The target is a PaaI family thioesterase from the Terrabacteria group, and the sequence used may be a single domain of it. The binding site combines part of an N-terminal helix with several strands and their adjoining loops.

Target sequence: MECTTRMQQLQEEYKNDRFATNAGCKIVEVCADKVICEMPVSDQLLNAHGGIMGGAIFTLADFTFAIAANLGGIPSVAIECNIRYYAAAKGSKLIATCTTDKEGRHLGHYTVDISDDTGKKIAGYTAIAYHNH

Starting binder, a 90-residue minibinder: GEYEKYVKSYKFEENDLTARVEIYVEVDDDDEKDAIADEIFKEALKELRKSFDGIVKLQFFDYKSGDWIVTYQAQWKSDDPDDYTANKYN

Backbone model:
């Protein structure tokens, strides 16, 4: 898949997104129809009860969404983001898949599905980006 | 191509991963805008493949009003310029 050859170019650019990359977010695939990122479960992401902090899950979703929203190079900002947390992760990493729901002149609408590496559905995220043409 | 007569202007920006094209069209019959955009999109992809092989985002706008018509986001699956997947948003 040609998507994987493009991923390496983006990974170097997104190293400067330090909050997300220091948390362990990394790009897996960038395609016309989807963007996939992952984040290993590390001890520094855990809350006091041993589960992954909700903010870390949000960070992975937001990182993935930002890549999708900035395809094409138009300066873009998030104007609305929502997340729902369905379950605690059981696996060793989280996988985020972003798809585009609508893409107009100024507004893009995106969904990010977060699962763990056992296939368990962990969270659902939606966002709206504003494109500054 | 046959459908280039509807194109009044366009804007093109490219980086290593993506090519973004804004296409401004003038079509008298609003009911035909979508079908004409589909044909211009196909012609544009064939032309772009000659010099680019990444992700393509094409957005169509009404030339007079500036109103957004449709967005395509596409990717070739091989060296064949007709061998691609595309998502359409309207």
């Amino acid at each position: 898949m040609e998507c994987t050859t493009r991923m390496q170019q983006l990974q170097e650019e997104y190293k400067n997104d330090r909050f997300a990359t220091n948390a362990g977010c990394k790009i897996v695939e960038v395609c016309a129809d989807k963007v996939i990122c992952e984040m290993p479960v590390s001890d520094q992401l855990l809350n006091a009860h041993g589960g992954i902090m909700g903010g870390a899950i949000f960070t992975l979703a937001d990182f993935t969404f930002a890549i999708a929203a900035n395809l094409g190079g138009i300066p873009s900002v998030a104007i609305e983001c929502n997340i729902r947390y369905y379950a605690a992760a059981k696996g060793s990493k989280l996988i985020a898949t972003c798809t585009t729901d609508k893409e107009g002149r100024h507004l893009g609408h995106y969904t990010v599905d977060i699962s763990d590496d056992t296939g368990k559905k962990i969270a659902g995220y939606t966002a709206i980006a504003y494109h500054n043409h | 191509g046959e459908y280039e007569k509807y194109v009044k202007s366009y804007k093109f920006e490219e980086n290593d991963l993506t090519a973004r094209v804004e296409i401004y069209v003038e079509v008298d019959d609003d009911d035909e805008k979508d079908a004409i955009a589909d044909e211009i999109f196909k012609e544009a992809l064939k032309e772009l493949r000659k010099s680019f092989d990444g992700i393509v985002k094409l957005q169509f706008f009404d030339y007079k009003s500036g109103d957004w018509i449709v967005t395509y986001q596409a990717q070739w699956k091989s060296d064949d310029p007709d061998d691609y997947t595309a998502n359409k948003y309207n």

On the target, the helix supplies Arg6 and Leu10, and the strands and loops supply Val30 to Asp33, Leu71 to Ile74, Thr100 to Arg105, and His133. All structures and outcomes here are computed, and none comes from experiment. Mutations are always in the binder, and each design is built on and compared with the current lead, initially the starting sequence.

Changing arginine 20 to leucine and glutamate 22 to aspartate gives a poorer predicted binder. In the lead, these strand 2 residues reach the target's loops: Arg20 lies against Gly72 and Ile74 and hydrogen-bonds to the Gly72 backbone, while Glu22 hydrogen-bonds to His133. Leucine cannot make that side-chain bond and aspartate has less reach, but the design is not placed reliably enough to show what changes.

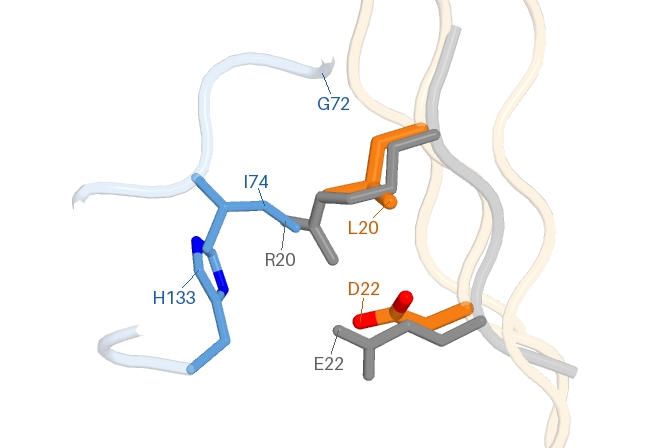
Arginine 20 to leucine and glutamate 22 to aspartate near target Gly72, Ile74 and His133, with old side chains gray, new ones orange and target residues blue. Each close-up shows one of several predicted models, with close polar atoms joined by dashes; the discussion ignores those that don't recur across predictions.

With leucine 17 to arginine and glutamine 73 to arginine, the design is far inferior by the score. Leu17, in a loop, rests on target Arg6 and Leu10, and Gln73, on strand 4, bonds to the backbone of target Ala32. No dependable complex emerges, though a positive charge beside target Arg6 is a plausible liability.

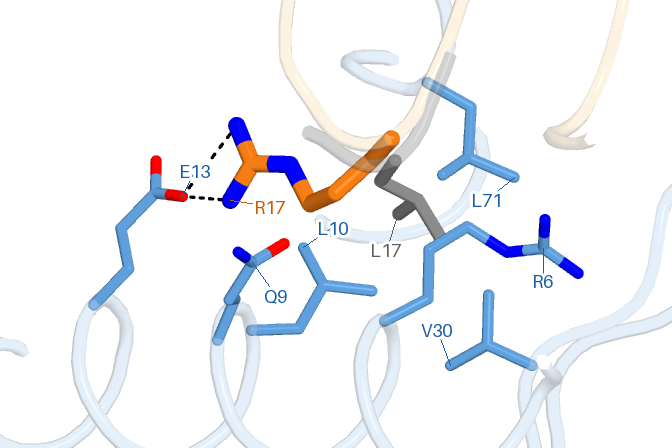
Leucine 17 to arginine, with target Arg6, Leu10 and their neighbors.

Mutating phenylalanine 61 to histidine and tyrosine 89 to histidine produces a much poorer predicted binder. Phe61, on strand 3, leans on target Arg105, and Tyr89, on strand 5, covers target Thr100 to Glu103. Smaller, more polar rings may fill these surfaces less well, although the binding geometry is uncertain.

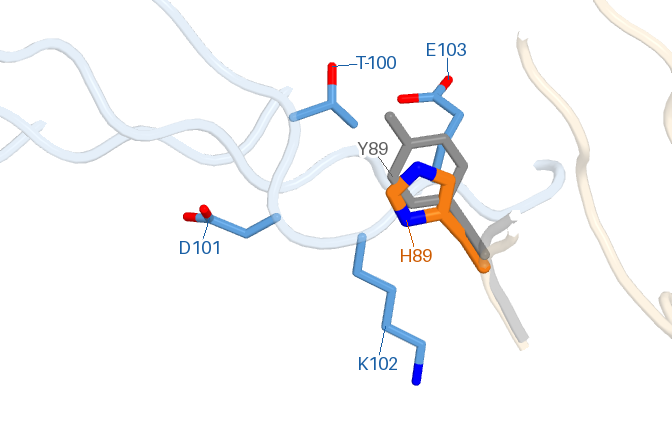
Tyrosine 89 to histidine beside target Thr100 to Glu103.

Pairing leucine 17 to asparagine with tyrosine 89 to histidine is also far inferior by the score. The position of the binder is again unresolved. Both mutations reduce nonpolar surface, one facing the target helix and one facing its Thr100 strand, and their effects cannot be separated.

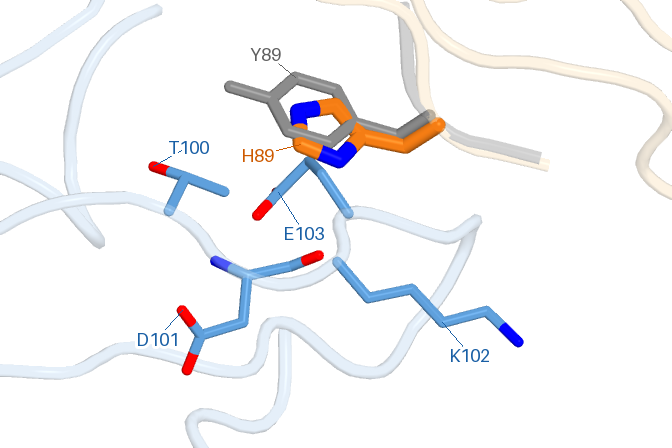
Tyrosine 89 to histidine, with target Thr100, Asp101, Lys102 and Glu103.

Tyrosine 24 to tryptophan leaves the design about level by the score. This strand 2 tyrosine only grazes target Arg105, and tryptophan finds no consistent partner. The position appears peripheral, and the lead is kept.

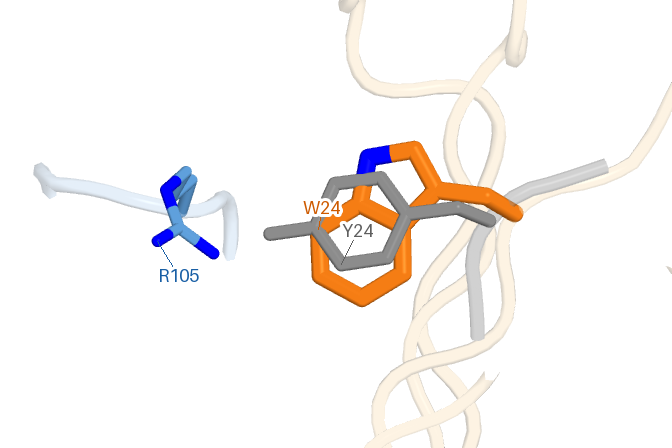
Tyrosine 24 to tryptophan near target Arg105.

Aspartate 16 to asparagine with glutamine 73 to phenylalanine yields a comparable predicted binder. Loop residue 16 keeps its backbone bond to target Arg6 and adds packing and a hydrogen bond with target Gln9. Phe73 leaves target Ala32 to lie on Glu103, while binder Gly66 loses its backbone bond to target Arg105. Gains and losses may cancel, and neither mutation is retained.

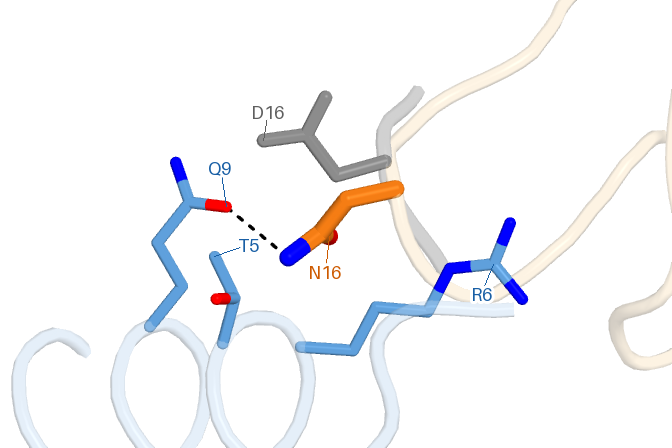
Aspartate 16 to asparagine, with target Thr5, Arg6 and Gln9.

Arginine 20 to leucine together with phenylalanine 61 to leucine makes a better predicted binder, which becomes the current lead. Leu20 gives up target Gly72 but stays on Ile74, a natural hydrophobic partner, and Leu61 still touches target Arg105. That arginine loses its bond to binder Gly66 but gains a salt bridge from Glu22 and a hydrogen bond from Gln59. Binder Asp53 also bonds to the target Met1 backbone. Closer engagement of Arg105 may explain the gain, which belongs to the pair.

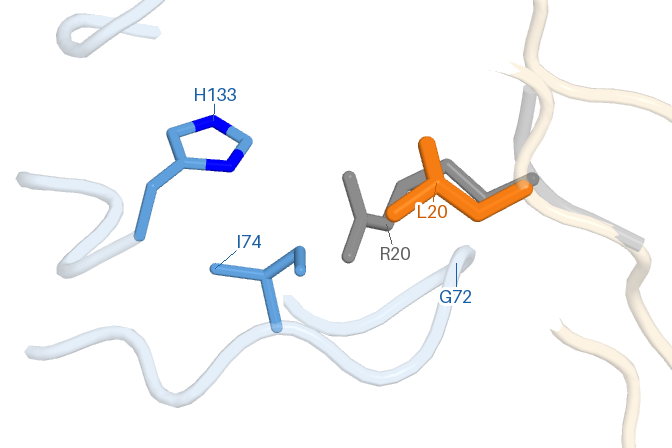
Arginine 20 to leucine, with target Gly72, Ile74 and His133.

Glycine 54 to leucine, on its own, is far inferior by the score. The loop glycine scarcely meets target Arg6, whereas leucine presses against it. Elsewhere, binder Thr18 bonds to the target Gly72 backbone, and binder Asp16 comes near the like-charged target Glu13. That repulsion may contribute, or the loop may need a backbone shape that only glycine adopts easily.

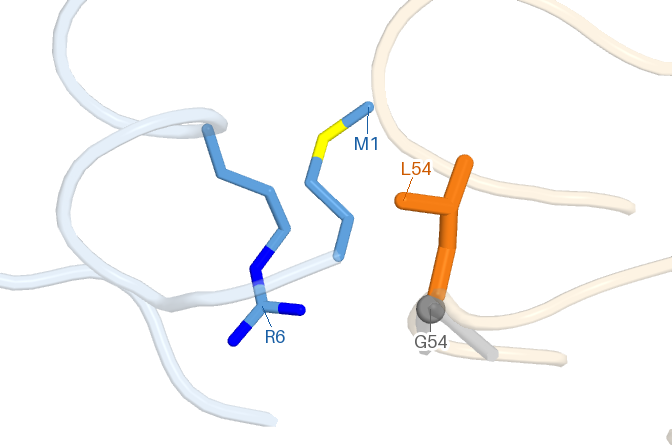
Glycine 54 to leucine near target Met1 and Arg6.

The design carrying aspartate 16 to glycine and glutamine 73 to lysine is superior by the score, and both mutations are carried forward. Residue 16 exchanges packing on target Gln9 for a backbone bond to Arg6. Residue 73 leaves target Ala32, and the lysine hydrogen-bonds to target Thr100, lies along Glu103 and forms a salt bridge with it. Binder Asp53 loses its bond to target Met1. Charge complementarity is an attractive explanation, though the glycine may share the credit.

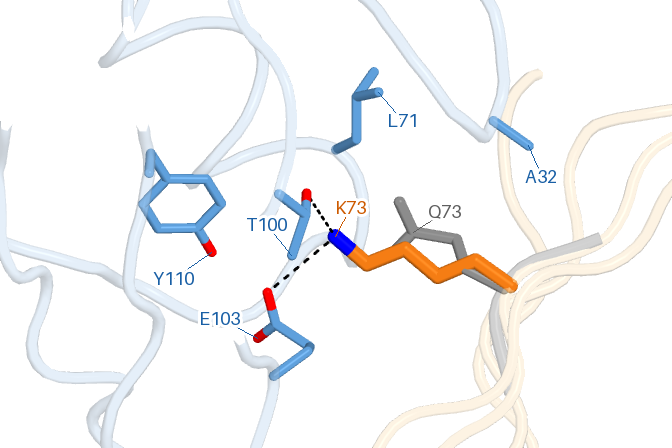
Glutamine 73 to lysine, with target Ala32, Thr100, Glu103 and nearby residues.

Leucine 17 to arginine combined with tryptophan 76 to alanine gives a much poorer predicted binder. No trustworthy arrangement is obtained. Arginine again replaces the leucine facing target Arg6 and Leu10. Trp76, on strand 4, only brushes target Met1, so any cost of removing it may arise within the binder's own fold.

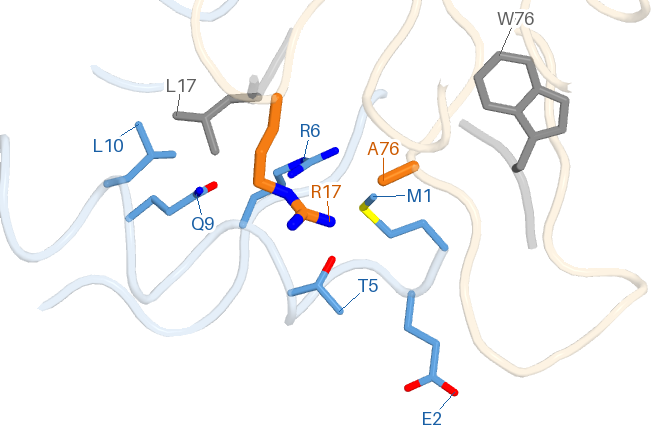
Leucine 17 to arginine and tryptophan 76 to alanine, laid onto the earlier design's pose, near target Met1, Arg6 and Leu10.

Glutamate 22 to aspartate alone is superior by the score and joins the current lead. The shorter acid preserves the salt bridge with target Arg105. Binder Leu20 now also reaches target Gly72, while binder Thr18 loses a bond to the target Leu71 backbone, suggesting a small shift of strand 2. Leu20 and Asp22 together were unfavorable in the starting sequence, so their value evidently depends on the other mutations now present.

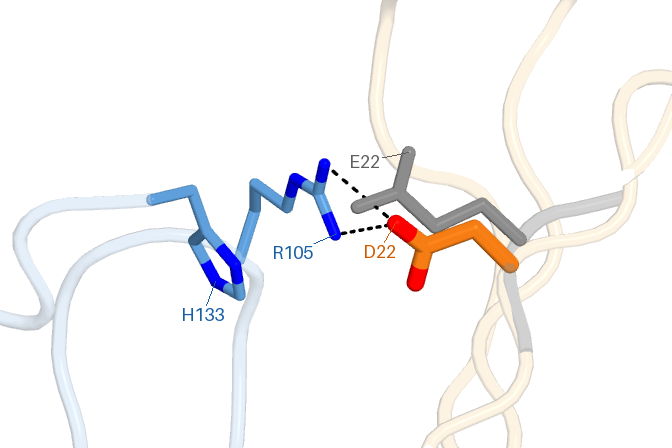
Glutamate 22 to aspartate, with target Arg105 and His133.

A poorer predicted binder results from tryptophan 68 to tyrosine and tyrosine 89 to phenylalanine. Loop residue 68 remains on target Gly104 and Arg105 and even adds a bond to the Glu103 backbone. Phe89 covers target Thr100, Lys102 and Glu103 just as tyrosine does. These contacts do not account for the decline.

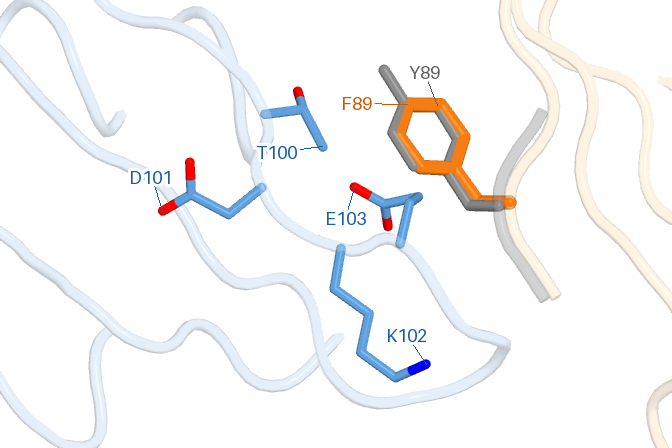
Tyrosine 89 to phenylalanine beside target Thr100 to Glu103.

Leucine 17 to glycine with tryptophan 68 to tyrosine is inferior by the score. Leu17 in the lead nestles among target Arg6, Leu10 and Val30, but glycine keeps only a faint contact with Arg6, and binder Asp53 loses its salt bridge to that residue. Tyr68 behaves as before. The vacated patch is a likely cost, although the tyrosine may also contribute.

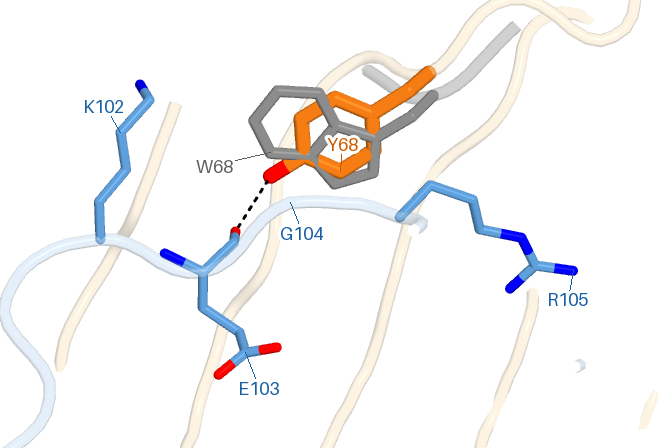
Tryptophan 68 to tyrosine, with target Lys102 to Arg105.

Introducing tyrosine 89 to glutamate and asparagine 90 to serine makes a far poorer predicted binder. The complex cannot be modelled with confidence. Terminal Asn90 hardly engages target Lys102, so suspicion falls mainly on replacing the ring at 89 with an acid close to target Glu103.

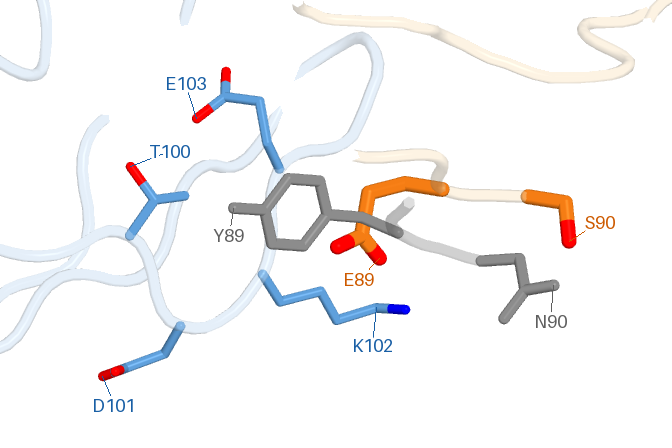
Tyrosine 89 to glutamate and asparagine 90 to serine near target Thr100 to Glu103.

With alanine 74 to valine and asparagine 87 to aspartate, the design is greatly inferior by the score. Residue 74, on strand 4, stays at the fringe of target Ala32. On strand 5, a light contact with target Asp33 becomes a meeting of two negative charges. Binder Thr18 regains its bond to target Leu71, but repulsion, or crowding by valine, may outweigh it.

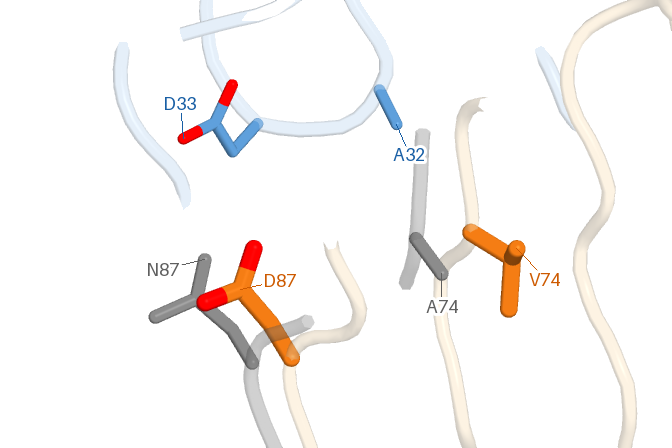
Asparagine 87 to aspartate and alanine 74 to valine, with target Ala32 and Asp33.

The single mutation lysine 73 to threonine gives a poorer predicted binder. Threonine bonds to the target Ala32 backbone, as the original glutamine did, but gives up target Thr100 and Glu103, including the salt bridge. This isolates position 73 and suggests that lysine's reach and charge are worth more than the Ala32 bond.

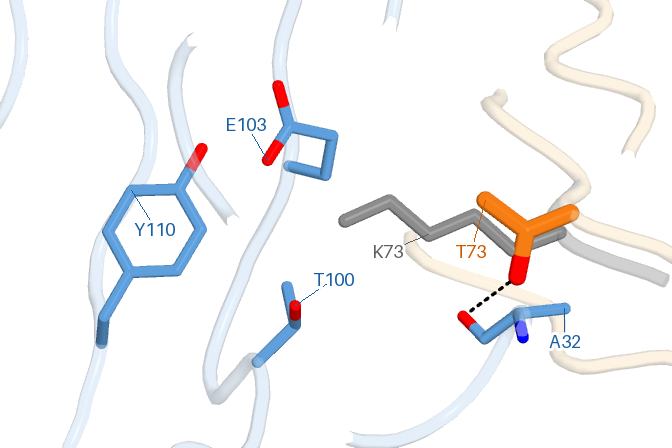
Lysine 73 to threonine, with target Ala32, Thr100, Glu103 and Tyr110.

Glutamine 59 to glutamate plus tyrosine 89 to isoleucine is far inferior by the score. Gln59, on strand 3, hydrogen-bonds to target Arg105 and the Gly104 backbone. Glutamate might attract the arginine but cannot donate a hydrogen bond, and isoleucine lacks tyrosine's flat face. With no reliable placement, both explanations remain tentative.

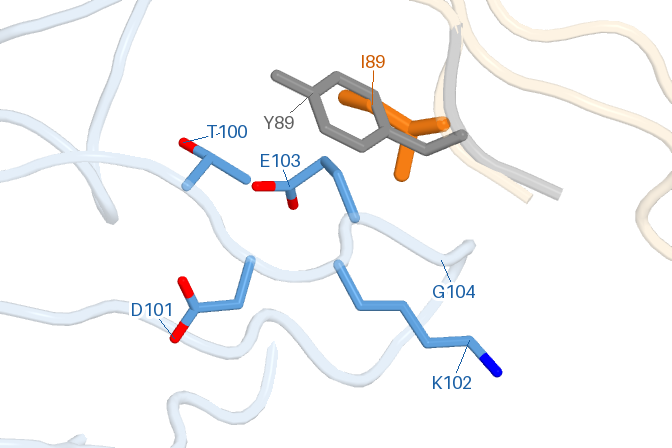
Tyrosine 89 to isoleucine, laid onto the earlier design's pose, beside target Thr100 to Gly104.

A much poorer predicted binder comes from leucine 61 to isoleucine and alanine 74 to asparagine. Its orientation on the target is uncertain. Isoleucine alters the shape presented to target Arg105, and asparagine puts a larger, polar group near target Ala32. As with valine earlier, position 74 may have little room to spare.

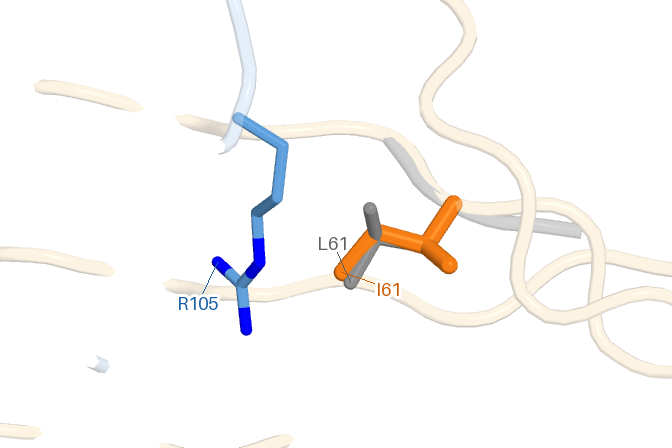
Leucine 61 to isoleucine, laid onto the earlier design's pose, near target Arg105.

Leucine 17 to tyrosine with isoleucine 55 to valine is inferior by the score. Tyr17 keeps target Arg6 and Leu10, reaches Leu71 and hydrogen-bonds to Glu13. Val55, on strand 3, keeps target Cys31 and Ala32. Both, however, lose target Val30, and the new contacts apparently do not make up for uncovering it.

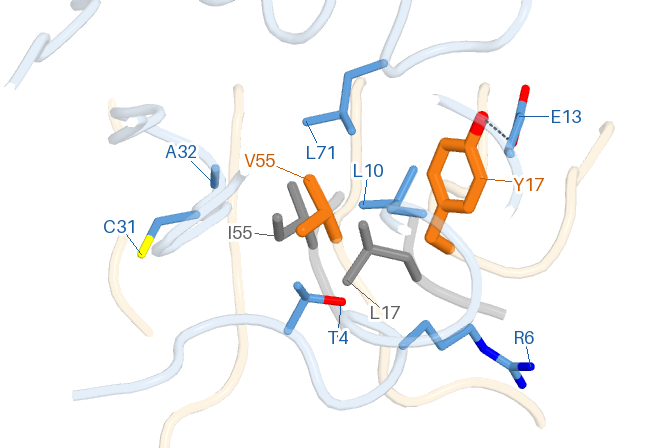
Leucine 17 to tyrosine and isoleucine 55 to valine, with target Arg6, Leu10, Glu13, Cys31, Ala32 and Leu71.

The best design overall carries aspartate 16 to glycine, arginine 20 to leucine, glutamate 22 to aspartate, phenylalanine 61 to leucine and glutamine 73 to lysine. It is a far better predicted binder than the start, with a confidently modelled interface.

Final sequence: GEYEKYVKSYKFEENGLTALVDIYVEVDDDDEKDAIADEIFKEALKELRKSFDGIVKLQFLDYKSGDWIVTYKAQWKSDDPDDYTANKYN

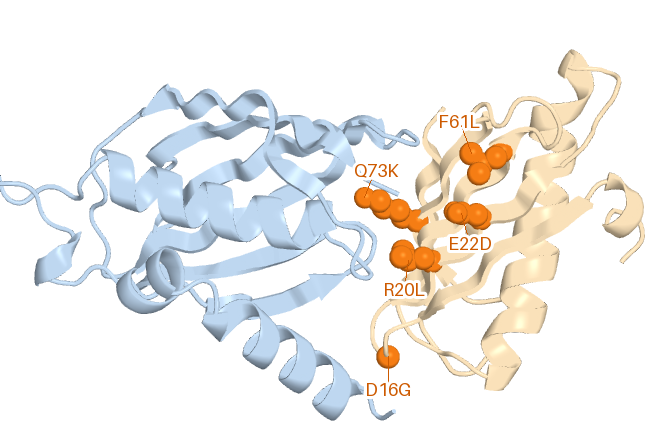
The whole final complex, with the target pale blue, the binder pale orange and side chains that differ from the start as orange spheres.

Against this target, the predictions favor aliphatic side chains on the nonpolar patches: binder Leu17 on target Arg6, Leu10 and Val30, Ile55 on target Val30 to Ala32, and Leu20 on target Gly72 and Ile74. They also favor complementary partners for the target's charges. Target Glu103 pairs with binder Lys57 and Lys73, target Arg6 with Asp53, and target Arg105 with Asp22, supported by Gln59, Leu61 and Trp68. Binder Thr71 and Gln75 add hydrogen bonds to the target backbone, and Tyr89 provides an aromatic cover for target Thr100, Lys102 and Glu103.

The predictions disfavor leucine in place of binder Gly54 and threonine in place of Lys73, each tested alone. Evidence from paired mutations also argues against replacing Leu17, Trp68 or Tyr89, enlarging Ala74, or placing an acid beside target Asp33. Added contacts do not by themselves improve predicted binding, and a mutation disfavored in one sequence can be favored in another.